Biochemist: Our target is the UPF0102 protein SAMN04488045_3030 from Rhodobacterales, with this sequence: MTIHDPLISRQAAEKATRGMLAYQAGQSAEQGVERHYLERGGVILARRWRGKAGEIDLIMDDGYGLVFVEVKKSRSHARAAQAVSRRQMERLCLASQEFMDAQGYSALTNMRFDVALMDGQGHIDVIENAFGA

The starting design is an 87-residue minibinder: MEEIREKLLKLAEEANKDSSKSPEFLRALIDAINFVGENGSEKEVKEFYEIMEEIFEIHKNSRSMLMILERLVNLFDLILAEKRAAQ

Modelled complex:
Amino acid sequence: MTIHDPLISRQAAEKATRGMLAYQAGQSAEQGVERHYLERGGVILARRWRGKAGEIDLIMDDGYGLVFVEVKKSRSHARAAQAVSRRQMERLCLASQEFMDAQGYSALTNMRFDVALMDGQGHIDVIENAFGA
Amino acid sequence: MEEIREKLLKLAEEANKDSSKSPEFLRALIDAINFVGENGSEKEVKEFYEIMEEIFEIHKNSRSMLMILERLVNLFDLILAEKRAAQ
């Protein structure tokens, strides 16, 4: 039978708690979307960037250009893609140009709009250029 | 439609020369898309596509603007489709 030193046991428990809290924080829906792009070599430029025309959920540099991301929550990824509203498209078009002008990006900068779909279980599916015909 | 065309083409030219003018141009284009999409006759819709084609030509050397303009054509198509489905 081993008697644990209370101080040593408390330090071990605190470390495990910090590890669990960091793991749980890494499970946020927005971090899942960010992870998708980071795994592909992307760099986060802004989160919830606010322009005069509205807010952009996530702005990435994917190594080829700028990616403006709208995060949608839905029980069905197919319905989430179909549910992008006129207002969301308008906001993204206006606010992306505001971002590019404010940050000094040239007209030759590649860019695209993506939709990141998140279901109730935290599964993430990314549709590149989802606002296309 | 001639007033819409003249306004949009002027703003498009200004935005192509000075990117700080792009938000004003895009706001005007979006307003026209909504107005013509909701209220336009078949003839006016066809004329508006022609106006959008001219706007694409003005910005043919701007990758970012062309990507945005493509999305705004899709917005126009969406509005027309929603109007048709609501009948």
């Amino acid at each position: 039978m081993t008697i644990h030193d209370p101080l040593i046991s408390r330090q071990a428990a605190e470390k495990a708690t910090r590890g669990m809290l960091a793991y749980q924080a890494g499970q946020s829906a927005e971090q899942g979307v960010e992870r998708h792009y980071l795994e592909r070599g992307g760099v986060i430029l802004a989160r919830r960037w606010r322009g005069k025309a509205g807010e952009i959920d996530l702005i990435m540099d994917d190594g080829y250009g700028l990616v403006f991301v709208e995060v949608k929550k839905s029980r069905s990824h197919a319905r989430a893609a179909q549910a992008v509203s006129r207002r969301q498209m308008e906001r993204l078009c206006l606010a992306s140009q505001e971002f590019m002008d404010a940050q000094g990006y040239s007209a030759l900068t590649n860019m695209r709009f993506d939709v990141a779909l998140m279901d109730g279980q935290g599964h993430i599916d990314v549709i590149e250029n989802a606002f296309g015909a | 439609m001639e007033e819409i065309r003249e306004k949009l083409l002027k703003l498009a030219e200004e935005a192509n020369k000075d990117s700080s003018k792009s938000p004003e141009f895009l706001r005007a284009l979006i307003d026209a898309i909504n107005f013509v999409g909701e209220n336009g006759s078949e003839k006016e819709v066809k004329e508006f596509y022609e106006i959008m084609e001219e706007i694409f030509e003005i910005h043919k050397n701007s990758r970012s603007m062309l990507m945005i303009l493509e999305r705004l054509v899709n917005l126009f198509d969406l509005i027309l489709a929603e109007k048709r489905a609501a009948q």

Where does it sit on the target?

Structural biologist: Its second and fourth helices lie against a target helix and the neighbouring strand and loops. The structures are predictions, and every shift in binding is computed from them rather than measured.

Biochemist: Call the best design at each point the parent. What happens with glutamate in place of Arg71, in the binder's fourth helix?

Structural biologist: Predicted binding is reduced. Both side chains rest against the target's Phe113 and Phe131, but the binder's Asn74 loses contact with target Gly132. A carboxylate is probably a poor neighbour for those aromatic rings. The starting design remains the parent.

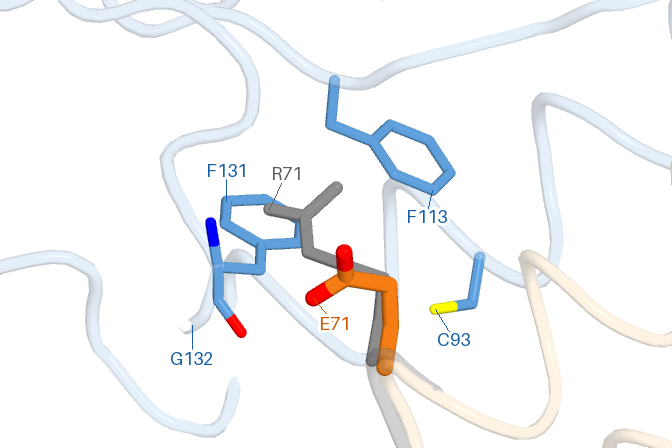
Glutamate (orange) in place of Arg71 (gray), with target Cys93, Phe113, Phe131 and Gly132 in blue. These views use one predicted model apiece and draw its polar contacts as dashes; only those that persist from model to model count as bonds in the text.

Biochemist: And aspartate in place of Asn34, in the second helix?

Structural biologist: That is predicted to diminish binding. Asparagine hydrogen-bonds to the target's Glu90. Aspartate has nearly the same shape but lacks the donating amide, and it brings a negative charge close to that glutamate, so repulsion is a likely cause.

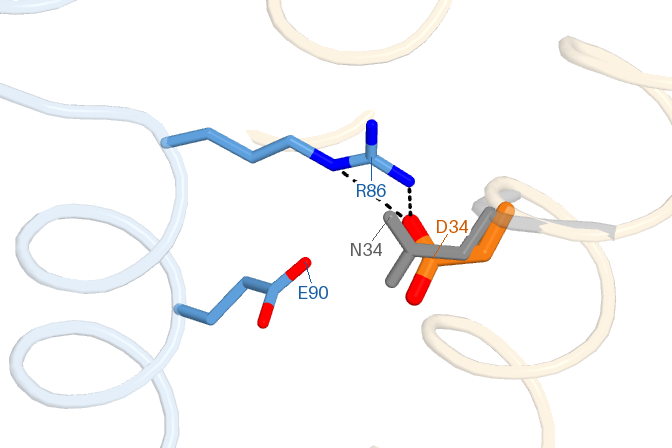
Aspartate in place of Asn34, near target Arg86 and Glu90.

Biochemist: What about glycine in place of Ser20, earlier in that helix?

Structural biologist: Predicted binding is essentially unchanged. Either residue only grazes the target's Asp101, so the serine side chain seems to contribute little. A tie leaves the parent as it is.

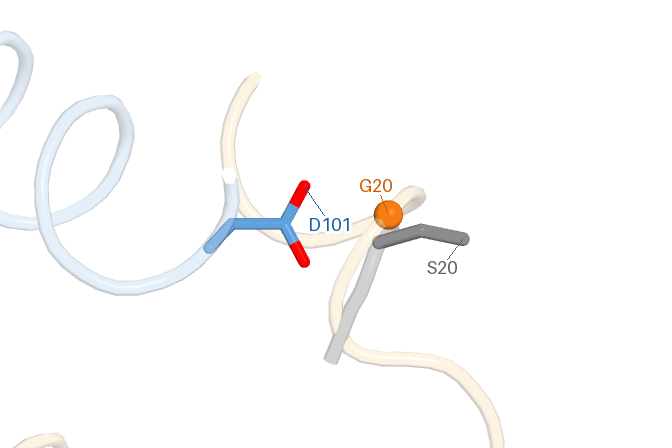
Glycine in place of Ser20, beside target Asp101.

Biochemist: Back in the fourth helix, how does phenylalanine in place of Leu78 fare?

Structural biologist: It is predicted to diminish binding. Leucine sits at the fringe of the target's Val84, Arg86 and Met89, while the ring settles against Arg86. That closer contact doesn't explain the decline.

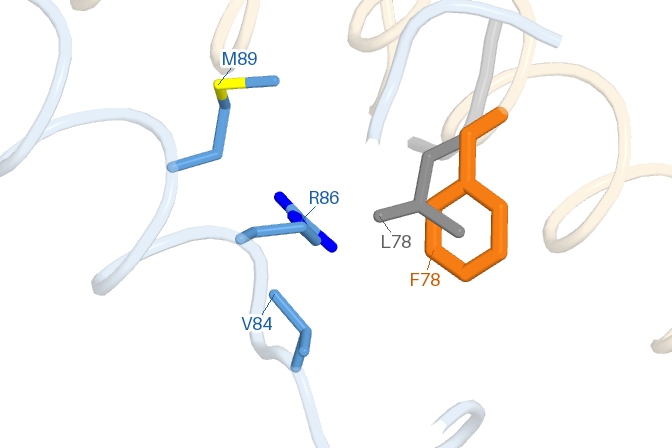
Phenylalanine in place of Leu78, with target Val84, Arg86 and Met89.

Biochemist: What does tryptophan in place of Glu82 do, a turn further along?

Structural biologist: Predicted binding is reduced. Glutamate forms a salt bridge with the target's Arg86, whereas tryptophan finds no lasting partner. The binder's Ser22 also slips off target Gln97, though its Arg71 gains contact with target Gly132. Losing the charge pair is the simplest interpretation.

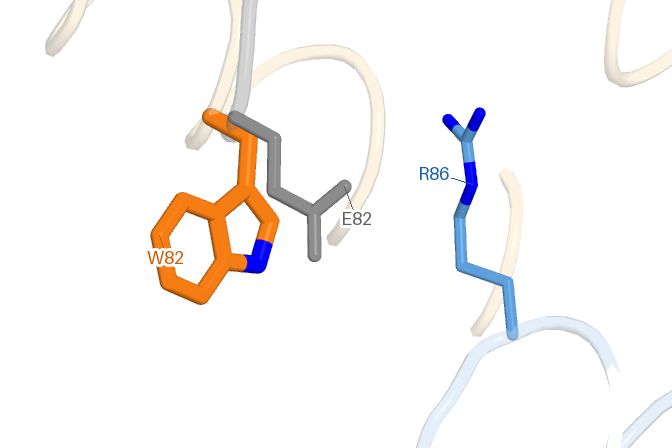
Tryptophan in place of Glu82, with target Arg86.

Biochemist: And asparagine in place of Ser62, in the loop before that helix?

Structural biologist: This change is also predicted to diminish binding. Asparagine leans on the target's Ala107, which serine hardly reaches, but the binder's Ile68 loses contact with target Phe113. The larger residue may nudge the helix out of position.

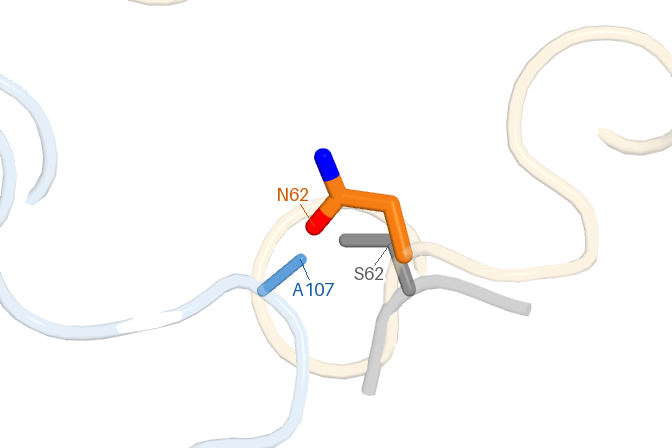
Asparagine in place of Ser62, next to target Ala107.

Biochemist: What about lysine in place of Leu78?

Structural biologist: Predicted binding stays about level. Lysine lies against the target's Arg86, as phenylalanine does, so neither variant profits overall from that contact. This edge position may accommodate a flexible chain more easily than a rigid ring.

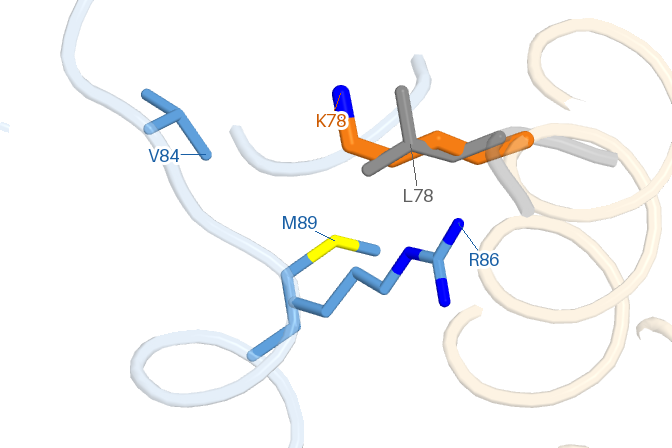
Lysine in place of Leu78, with target Val84, Arg86 and Met89.

Biochemist: And lysine in place of Leu75, a turn earlier?

Structural biologist: Again, predicted binding is little changed. Leucine touches the target's Arg86, Met89 and Glu90. Lysine gives up Arg86, keeps the others and forms a salt bridge with Glu90. Contacts shift elsewhere too, including loss of the bridge between binder Glu38 and target Arg86, so gains and losses may cancel.

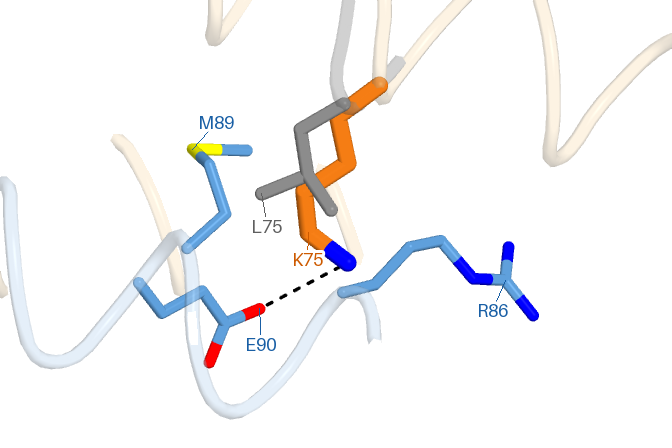
Lysine in place of Leu75, among target Arg86, Met89 and Glu90.

Biochemist: What comes of histidine in place of Ile68, in the same helix?

Structural biologist: Predicted binding is sharply reduced. Isoleucine nestles among the target's Cys93, Gln97, Met111 and Phe113. Histidine adds a hydrogen bond to Gln97 but no longer reaches Phe113. That bond apparently cannot repay the cost of putting a polar ring in a largely hydrophobic spot.

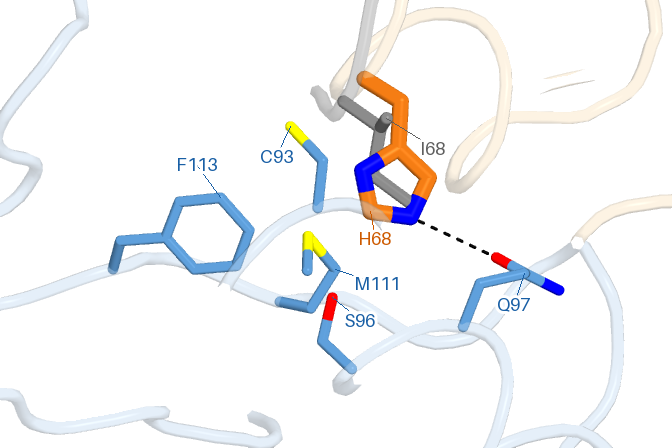
Histidine in place of Ile68, with target Cys93, Gln97, Met111 and Phe113.

Biochemist: How about valine in place of Arg71?

Structural biologist: That is predicted to boost binding, and this variant becomes the parent. Valine keeps the contacts with the target's Phe113 and Phe131 and adds Met89 and Cys93. A compact nonpolar side chain seems to suit this patch better than either charged one. Binder Asn74 loses target Gly132 here too, so that loss alone is unlikely to explain the glutamate result.

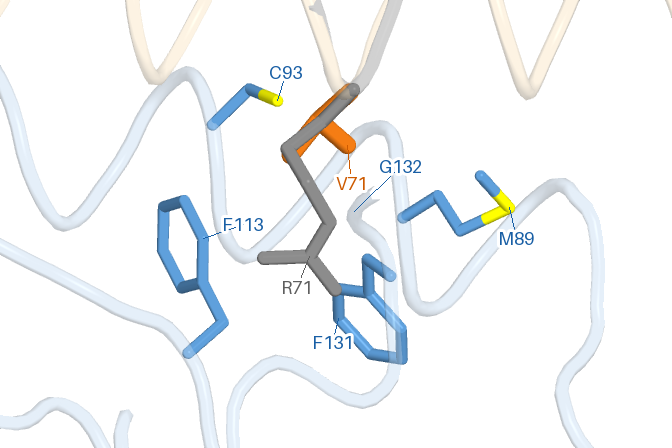
Valine in place of Arg71, with target Met89, Cys93, Phe113 and Phe131.

Biochemist: On that parent, what does leucine in place of Arg63 do?

Structural biologist: It leaves predicted binding about the same. Here, at the start of the fourth helix, leucine preserves the main-chain hydrogen bond with the target's Ala107 and still touches its Leu108. Arginine's hydrogen bond to the Leu108 backbone disappears, which suggests it is dispensable.

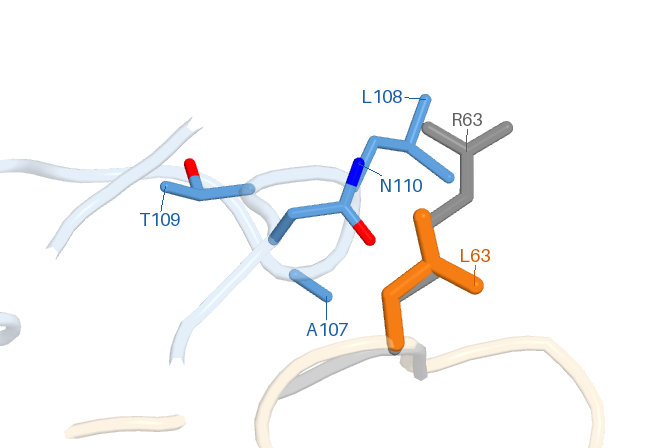
Leucine in place of Arg63, alongside target Ala107, Leu108, Thr109 and Asn110.

Biochemist: And asparagine in place of Asp77?

Structural biologist: Predicted binding is effectively unchanged. Although this position is on the fourth helix, neither residue engages the target consistently, which is probably why removing the charge matters little.

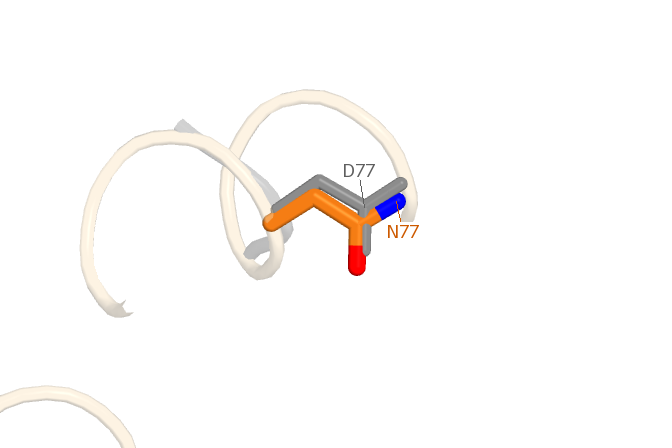
Asparagine in place of Asp77, with no target residue near enough to show.

Biochemist: What happens with tyrosine in place of Met67, also on that helix?

Structural biologist: Predicted binding is improved. Methionine contacts only the target's Met111. Tyrosine extends along the target strand over Met111, Arg112 and Phe113, and hydrogen-bonds to the Phe113 backbone and to Asn129. A flat ring tipped with a hydroxyl plausibly supplies both surface contact and polar anchoring. Tyr67 joins Val71 in the parent.

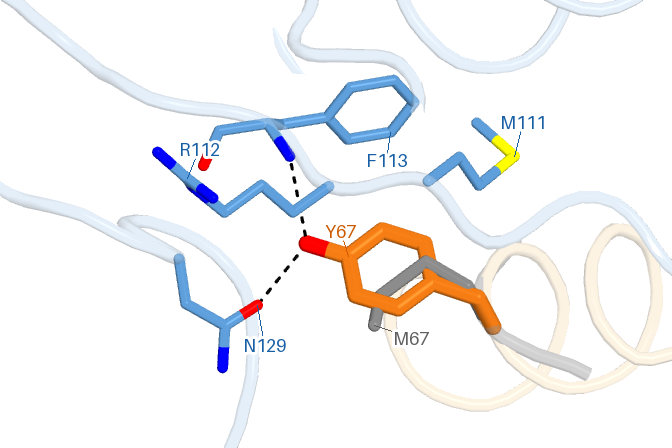
Tyrosine in place of Met67, with target Met111, Arg112, Phe113 and Asn129.

Biochemist: And tryptophan in place of Tyr67?

Structural biologist: The change is predicted to diminish binding, so tyrosine stays. Tryptophan touches the target's Met111, Arg112, Asn129 and Ala133, but loses the Phe113 contact and tyrosine's hydrogen bonds. Aromatic bulk alone appears to be no substitute for that fit.

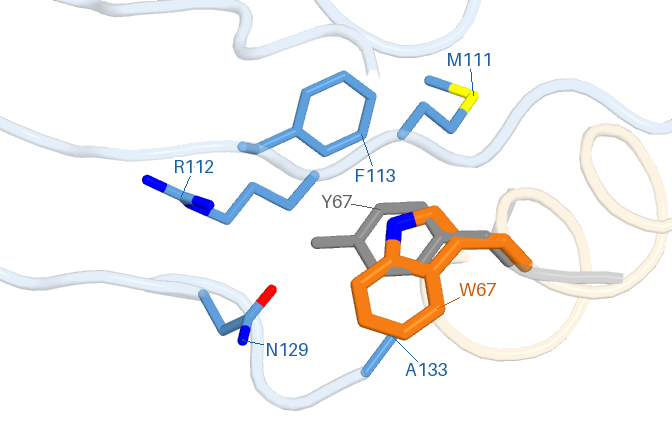
Tryptophan in place of Tyr67, with target Met111, Arg112, Phe113, Asn129 and Ala133.

Biochemist: What about isoleucine in place of Leu75?

Structural biologist: Predicted binding holds roughly steady. Isoleucine retains the target's Arg86 and Met89 while losing Glu90. Together with the lysine variant, this suggests a tolerant position, where every side chain tried reaches Met89.

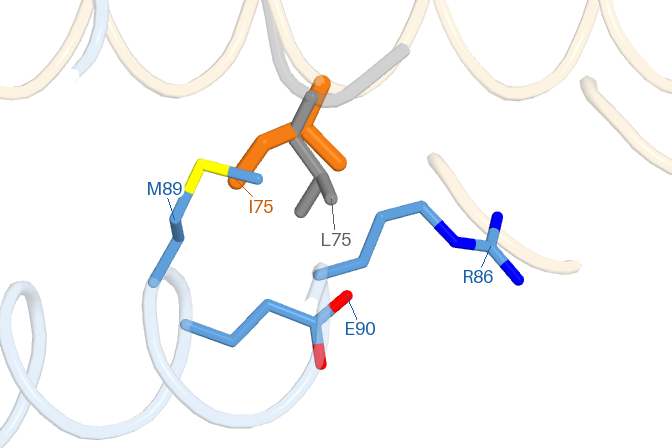
Isoleucine in place of Leu75, near target Arg86, Met89 and Glu90.

Biochemist: And alanine in place of Arg27, in the second helix?

Structural biologist: There is no appreciable shift in predicted binding. Arginine lies against the target's Leu94, which alanine merely brushes. The binder's Ile30 also covers Leu94, perhaps making the long side chain unnecessary. The parent keeps arginine.

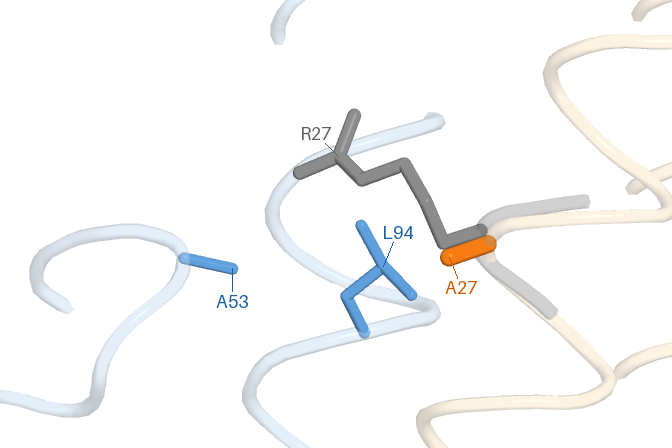
Alanine in place of Arg27, with target Ala53 and Leu94.

Biochemist: Which design comes out best overall?

Structural biologist: The one with valine in place of Arg71 and tyrosine in place of Met67. Its predicted binding is greatly improved over the start, and its interface is modelled with confidence. Its sequence is: MEEIREKLLKLAEEANKDSSKSPEFLRALIDAINFVGENGSEKEVKEFYEIMEEIFEIHKNSRSMLYILEVLVNLFDLILAEKRAAQ

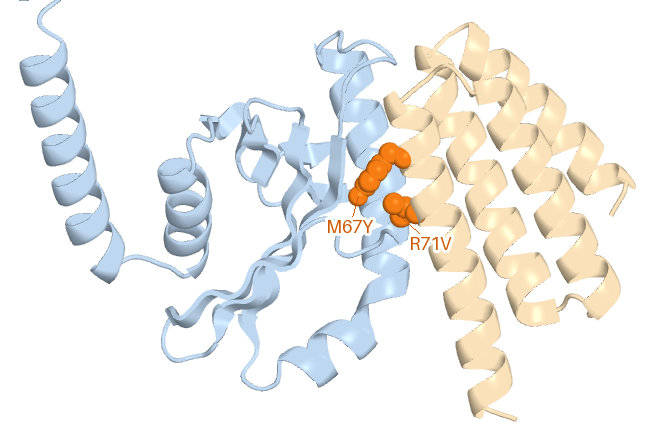
The final complex, with the target pale blue, the binder pale orange, and binder Tyr67 and Val71 as orange spheres.

Biochemist: So what does this target want from a binder?

Structural biologist: The predictions favor a hydrophobic centre on the binder's fourth helix, with branched nonpolar Ile68 and Val71 covering the patch around the target's Cys93, Met111, Phe113 and Phe131. Beside them, they favor tyrosine at binder position 67, lying along the target strand and hydrogen-bonding there.

Around that centre, they favor matched polar partners: binder Asn34 donating to target Glu90, and binder Glu82 pairing with target Arg86. Binder positions 20, 27, 63, 75 and 77 tolerate the changes tried. The things to avoid in the binder are charge at 71, an acid at 34, asparagine at 62, phenylalanine at 78, tryptophan at 67 or 82, and above all a polar ring at 68.